# Designing a minibinder against a DUF1659 domain-containing protein

The target is a DUF1659 domain-containing protein from Negativicutes, possibly a single domain of it: MKNFYSEINKVTLTFSDIATNKDGMEYIKIYFERPSKNGFDFLESTLPSLNLKSSFGFNQEELQKLLHYASINSFLIWEIARENEQAVK

The starting design is a 66-residue minibinder: SMEAIRELITEINILRVILAIFQAIHEALKNDGDADEDDVEDAGDLVHATTLHIQHLQRKLAKELQ

Folding the sequences together gives this model.
């Protein structure tokens, strides 16, 4: 399930609902996607860690900028995700 | 509830002050020939994130007033 957050210069940022890993720690998966000639460029990471899970098509400078953007927006992404969780449950 | 409405209005007003500060910083950096491009971009990102936050709270406030 992907929730829309923003789109800047054709790069969309979406995020998952809150999940819990096997150690009991909450996380949110985040996805950056940009159309390209032969498909989509993508970056998958998580909040709060910002560990890079997978990527394709973005160069190193772009990856660092997108992860930095995610860090700046992390608070609001978490607030929306918690609100969505409360509305369903 | 009236408490939720009051809290949303208060939070929006605080964020509007923060937004004005980030906008002023961003404008000053854009006009500074010695400013680091990364700092200009960071200030713009903060304006953007604060704007999205205010918009989110405004939508919540509209729902509370219905």
């Amino acid at each position: 399930m992907k929730n829309f957050y923003s789109e800047i210069n054709k790069v969309t940022l979406t995020f998952s609902d809150i999940a819990t890993n096997k150690d009991g720690m909450e996380y949110i998966k985040i996805y950056f996607e940009r159309p390209s000639k032969n498909g989509f460029d993508f970056l998958e990471s998580t909040l709060p860690s910002l560990n890079l899970k997978s990527s394709f098509g973005f160069n190193q400078e772009e990856l660092q900028k997108l992860l930095h953007y995610a860090s700046i927006n992390s608070f609001l992404i978490w607030e929306i995700a918690r609100e969505n969780e409360q509305a369903v449950k | 509830s009236m408490e939720a409405i009051r809290e949303l209005i208060t939070e929006i007003n605080i964020l509007r002050v923060i937004l004005a500060i980030f906008q002023a910083i961003h404008e000053a950096l854009k006009n500074d020939g010695d400013a680091d491009e990364d700092d200009v971009e960071d200030a713009g990102d903060l304006v953007h994130a604060t704007t999205l936050h205010i918009q989110h709270l405004q939508r919540k406030l509209a729902k509370e007033l219905q």

Every structure and outcome here reflects how a predictive model sees the interface, and none comes from an experiment.

The binder lays its second helix across target helices and a neighbouring strand. At one end, binder E41 forms a salt bridge with target K65, and binder D42 hydrogen-bonds to target H68. In the middle, binder D45 rests against target I72, binder H48 lies against target I8 and Y69 with a hydrogen bond to the latter, and binder L52 meets target Y5. Further along, binder H53 sits against target F75 and L76, and binder H56 against target L76 and I80. Target E83 takes a hydrogen bond from H56 and a salt bridge from binder K60.

All mutations are in the binder's second helix. Each variant is made from, and compared with, the best design so far, called the template.

1. D42N, H48R and A49N together are predicted to impair binding severely. The variant cannot be placed reliably on the target, so its contacts are unknown. The mutations alter the hydrogen-bond partners of target H68 and Y69, and a long, charged arginine may fit poorly where the histidine ring meets target I8.

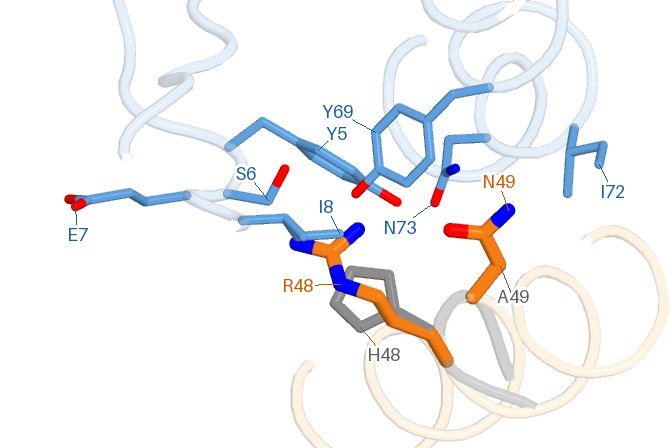
A49N and H48R are overlaid on the earlier pose near target I8, Y69, I72 and N73, with old side chains gray, new ones orange and target residues blue. Throughout, dashed lines are the polar contacts of just the one model drawn; only those that persist from model to model count as bonds in the text.

2. With D45L and A49Q, predicted binding is greatly improved. L45 keeps the contact with target I72 and adds target Y69, plausibly because leucine suits these largely nonpolar side chains better than a carboxylate, which is costly to strip of water. Q49 settles against target I72 and N73, which alanine only grazes. Either mutation could account for the gain, and both enter the new template.

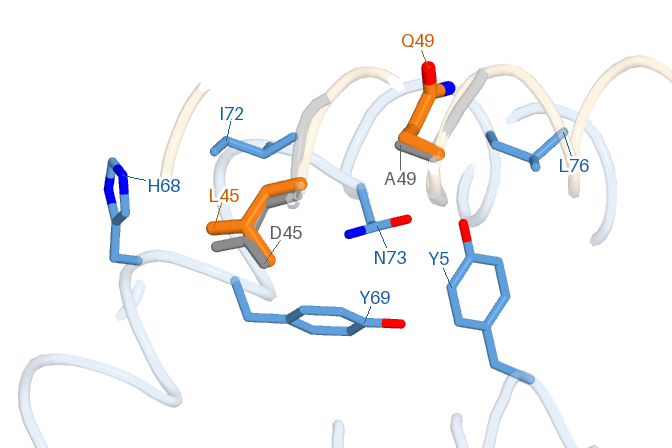
D45L and A49Q are shown with target Y69, I72, N73 and L76.

3. D42Y and H53F sharply reduce predicted binding. Y42 leans on target I72 but gives up the hydrogen bond to target H68. F53 meets target F75 and L76 just as histidine does. The lost bond is a possible cause, though the polarity of H53 may also matter.

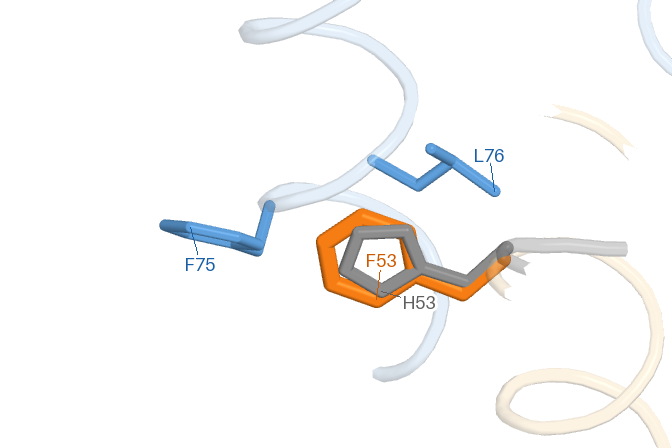
H53F is shown beside target F75 and L76.

4. The reversion L45D, paired with H48Q, is predicted to weaken binding greatly. D45 still touches target I72 but not Y69. Q48 keeps the contact with target I8 and the hydrogen bond to Y69, yet no longer lies against that tyrosine, and binder H53 loses target F75. This suggests that covering Y69 matters beyond hydrogen-bonding to it.

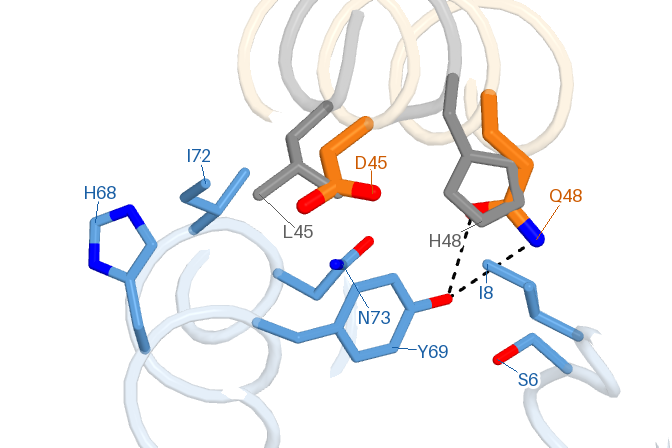
H48Q and L45D appear with target I8, Y69 and I72.

5. Predicted binding falls steeply with L45Y, L52H and K60R. No dependable model of the complex emerges. Arginine could in principle keep the salt bridge to target E83, so the likelier trouble is the exchange of leucines for more polar rings near target Y69, I72 and Y5.

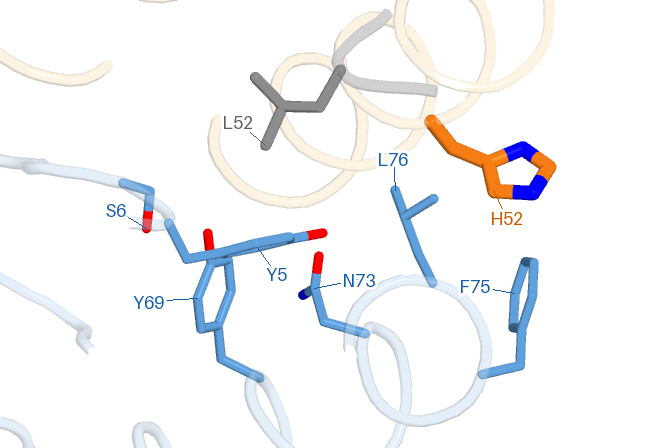
L52H is shown among target Y5, Y69, N73 and L76.

6. Q49M with H53I is predicted to impair binding heavily. The binder's position becomes uncertain. The template residues meet target I72, N73, F75 and L76, a mostly nonpolar surface, so greater hydrophobicity alone seems insufficient there.

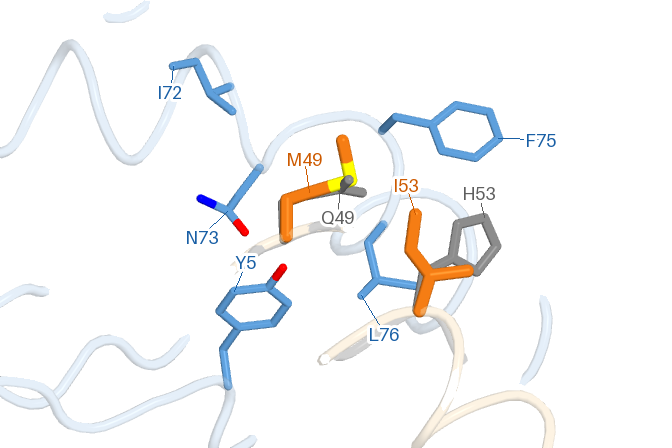
Q49M and H53I appear with target I72, N73, F75 and L76.

7. After L45A and L46G, predicted binding is much reduced. A45 loses target Y69 and only brushes target I72, while G46 gives up leucine's faint touch on I72. The small side chains probably leave this patch uncovered, and glycine may also loosen the helix.

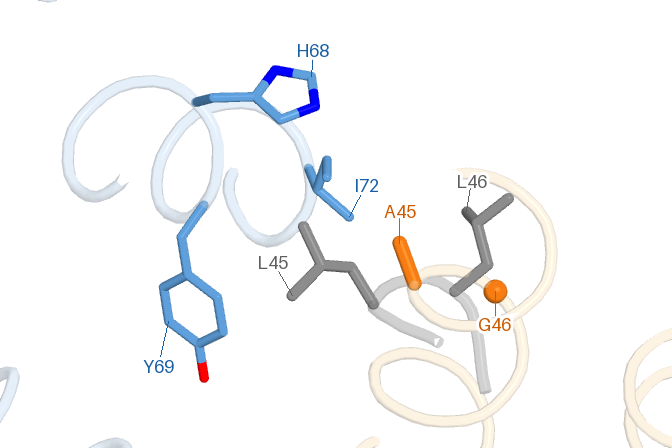
L45A and L46G are shown near target H68, Y69 and I72.

8. Q49Y and H56F bring a large drop in predicted binding. The new contacts cannot be read with confidence. Phenylalanine cannot make the hydrogen bond that H56 offers target E83, however, and tyrosine may be too bulky for glutamine's place against target I72 and N73.

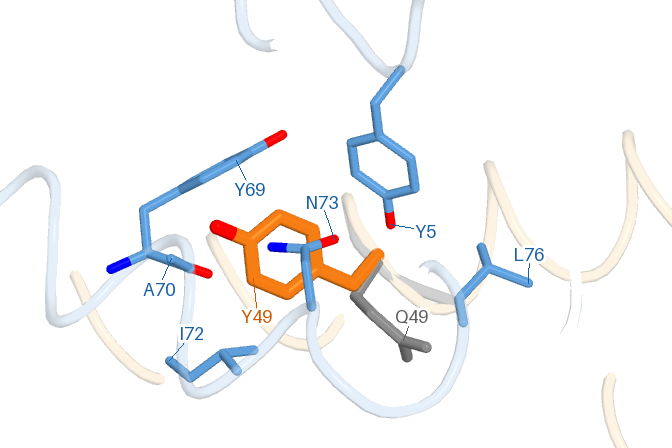
Q49Y is overlaid on the template's pose near target Y69, I72, N73 and L76.

9. Combining L45V with L52F leaves predicted binding far weaker. The model finds no convincing arrangement, although both side chains remain nonpolar. Shape may be the issue: valine has less reach toward target Y69 and favors helices less than leucine, while phenylalanine needs more room beside target Y5.

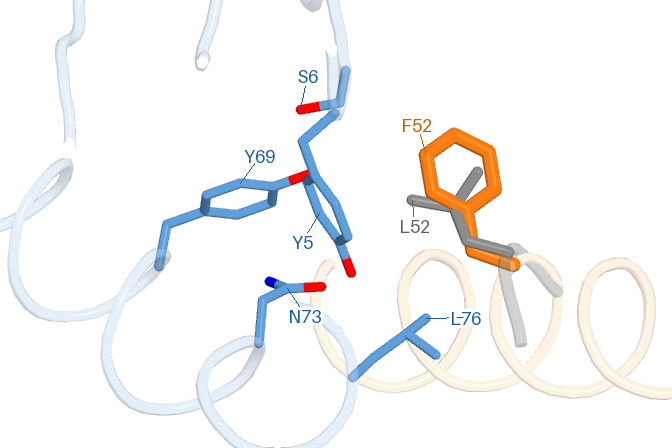
L52F is shown with target Y5, S6, Y69 and L76.

10. E41H and L52H are predicted to impair binding strongly. The complex is too uncertain to interpret. In this template E41 has no lasting target contact, whereas L52 rests on target Y5, which points tentatively to the loss of the leucine.

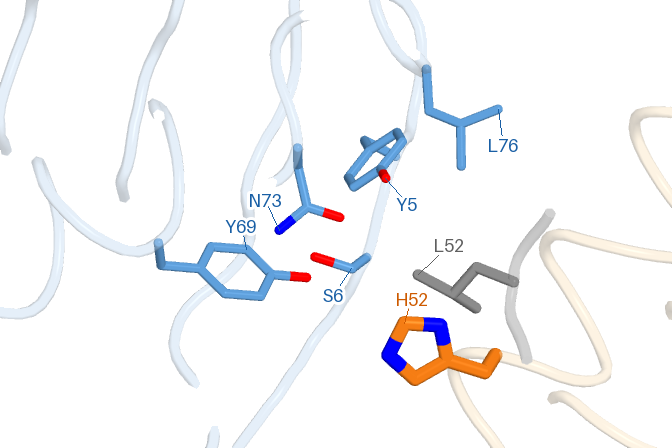
L52H appears beside target Y5, S6, N73 and L76.

11. With D42E and L45Y, predicted binding is greatly reduced. The variant has no trustworthy placement. Glutamate keeps the charge, but its extra length could misalign the hydrogen bond to target H68, and tyrosine could crowd target Y69 and I72.

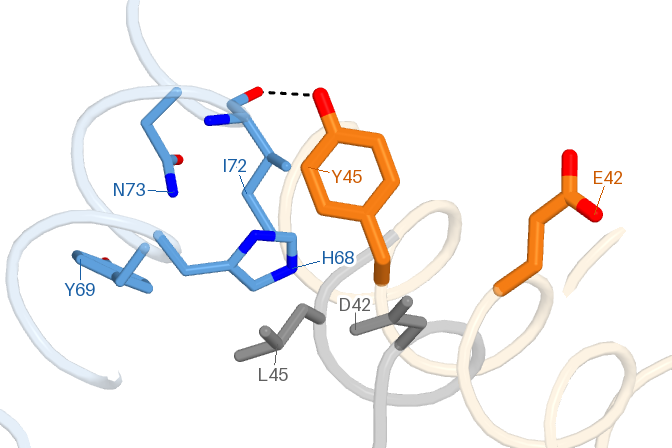
D42E and L45Y are shown with target H68, Y69 and I72.

12. E41N plus L52P lowers predicted binding drastically. No reliable contacts are available to explain it. Proline lacks the backbone amide hydrogen that a helix relies on, so it may distort the binding helix as well as remove leucine's contact with target Y5.

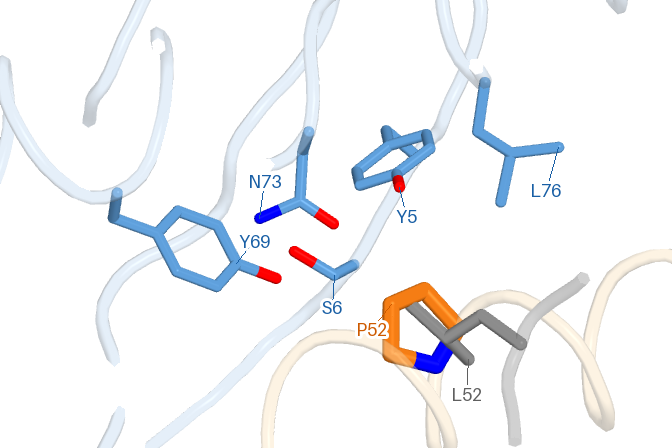
L52P is shown near target Y5, Y69 and L76.

13. E41R, H48Y and H56R are expected to make binding much weaker. How this variant sits is unresolved. Larger side chains replace the histidines that hydrogen-bond to target Y69 and E83, and may not reproduce their geometry, even though arginine's charge complements E83.

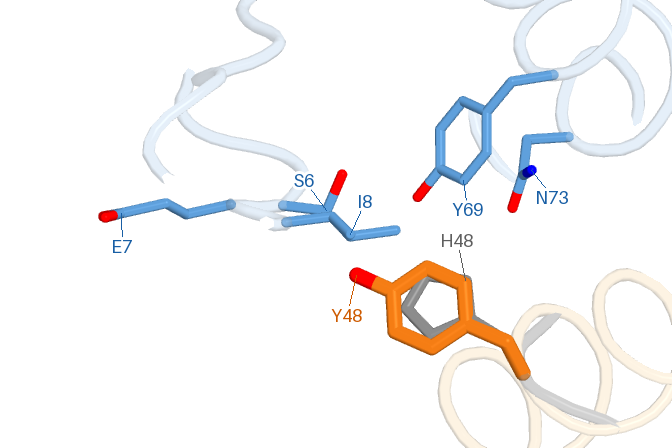
H48Y is overlaid on the template's pose beside target S6, I8 and Y69.

14. For E41H, D42L and L52F, the predicted loss of binding is large. The model does not settle on a binding mode. Leucine's side chain cannot hydrogen-bond to target H68, and phenylalanine may again fit poorly by target Y5.

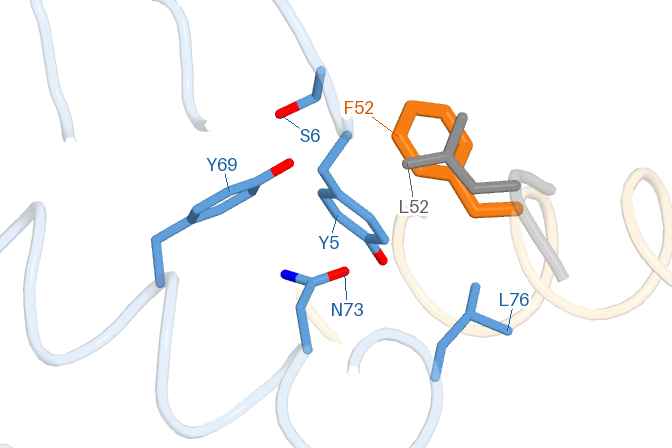
L52F appears among target Y5, Y69, N73 and L76.

15. E41D, D42L and L45F are predicted to impair binding severely. The binder's orientation is again in doubt. Possible causes are the removal of target H68's hydrogen-bond partner and a rigid ring where leucine fits against target Y69 and I72.

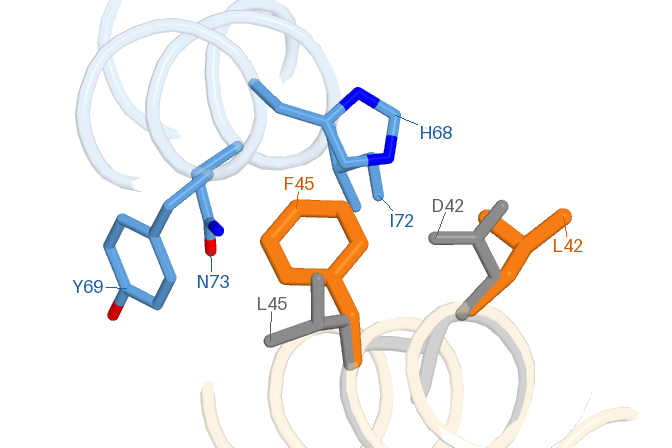
L45F and D42L are overlaid on the template's pose near target H68, Y69 and I72.

16. D38N, L46F and Q49V are predicted to improve binding. F46 rests against target I72, which L46 only skims. V49 keeps the contacts with target I72 and N73 and adds target L76, although binder H53 loses target F75. Position 38 has no stable contact before or after. Fuller nonpolar coverage of I72 and L76 is a reasonable explanation, but no mutation is tested alone. All three are carried forward.

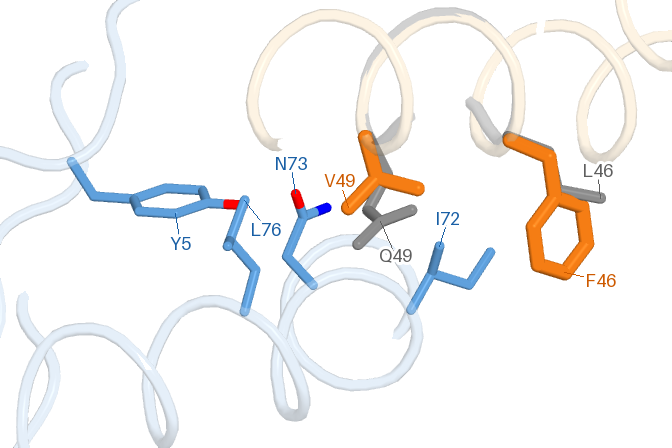
Q49V and L46F are shown with target I72, N73 and L76.

Variant 16 is the best design overall and is predicted to bind far better than the start, from which it differs by D38N, D45L, L46F and A49V. Its sequence is: SMEAIRELITEINILRVILAIFQAIHEALKNDGDADENDVEDAGLFVHVTTLHIQHLQRKLAKELQ

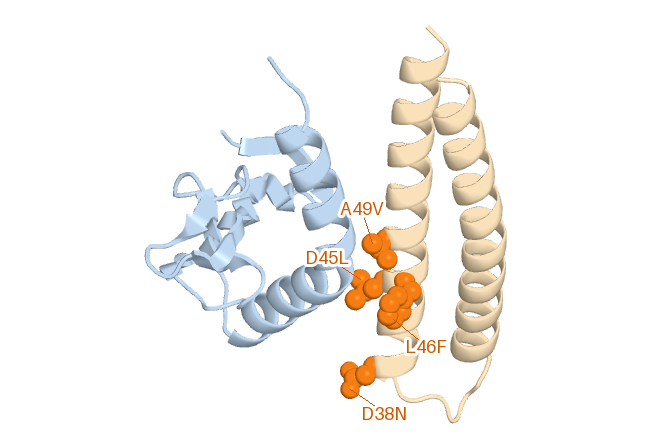
The final complex is shown with the target pale blue, the binder pale orange and the side chains that differ from the start as orange spheres.

The predictions favor a helix that presents a nonpolar centre to this target. In the confidently modelled final interface, binder L45 covers target Y69 and I72, F46 adds to the cover on I72, V49 spans target I72, N73 and L76, and L52 meets target Y5. Leucine is the favored side chain at 45 and 52, as every variant that replaces either leucine fares much worse. Position 49 accommodates glutamine or valine.

Around that centre, the predictions favor keeping the binder's polar partners: D42 for target H68, H48 for target Y69 and the adjacent I8, and H56 and K60 for target E83. Binder H53 touches target L76 and, in the final design, hydrogen-bonds to target E79. Binder E11 also lies near E79, a possible repulsion that no variant tests.

The changes to avoid appear to be small, charged or aromatic residues at 45, histidine, phenylalanine or proline at 52, glycine at 46, and replacement of the hydrogen-bonding side chains. Because every variant combines mutations, these preferences are inferred from patterns and are not established for any single position.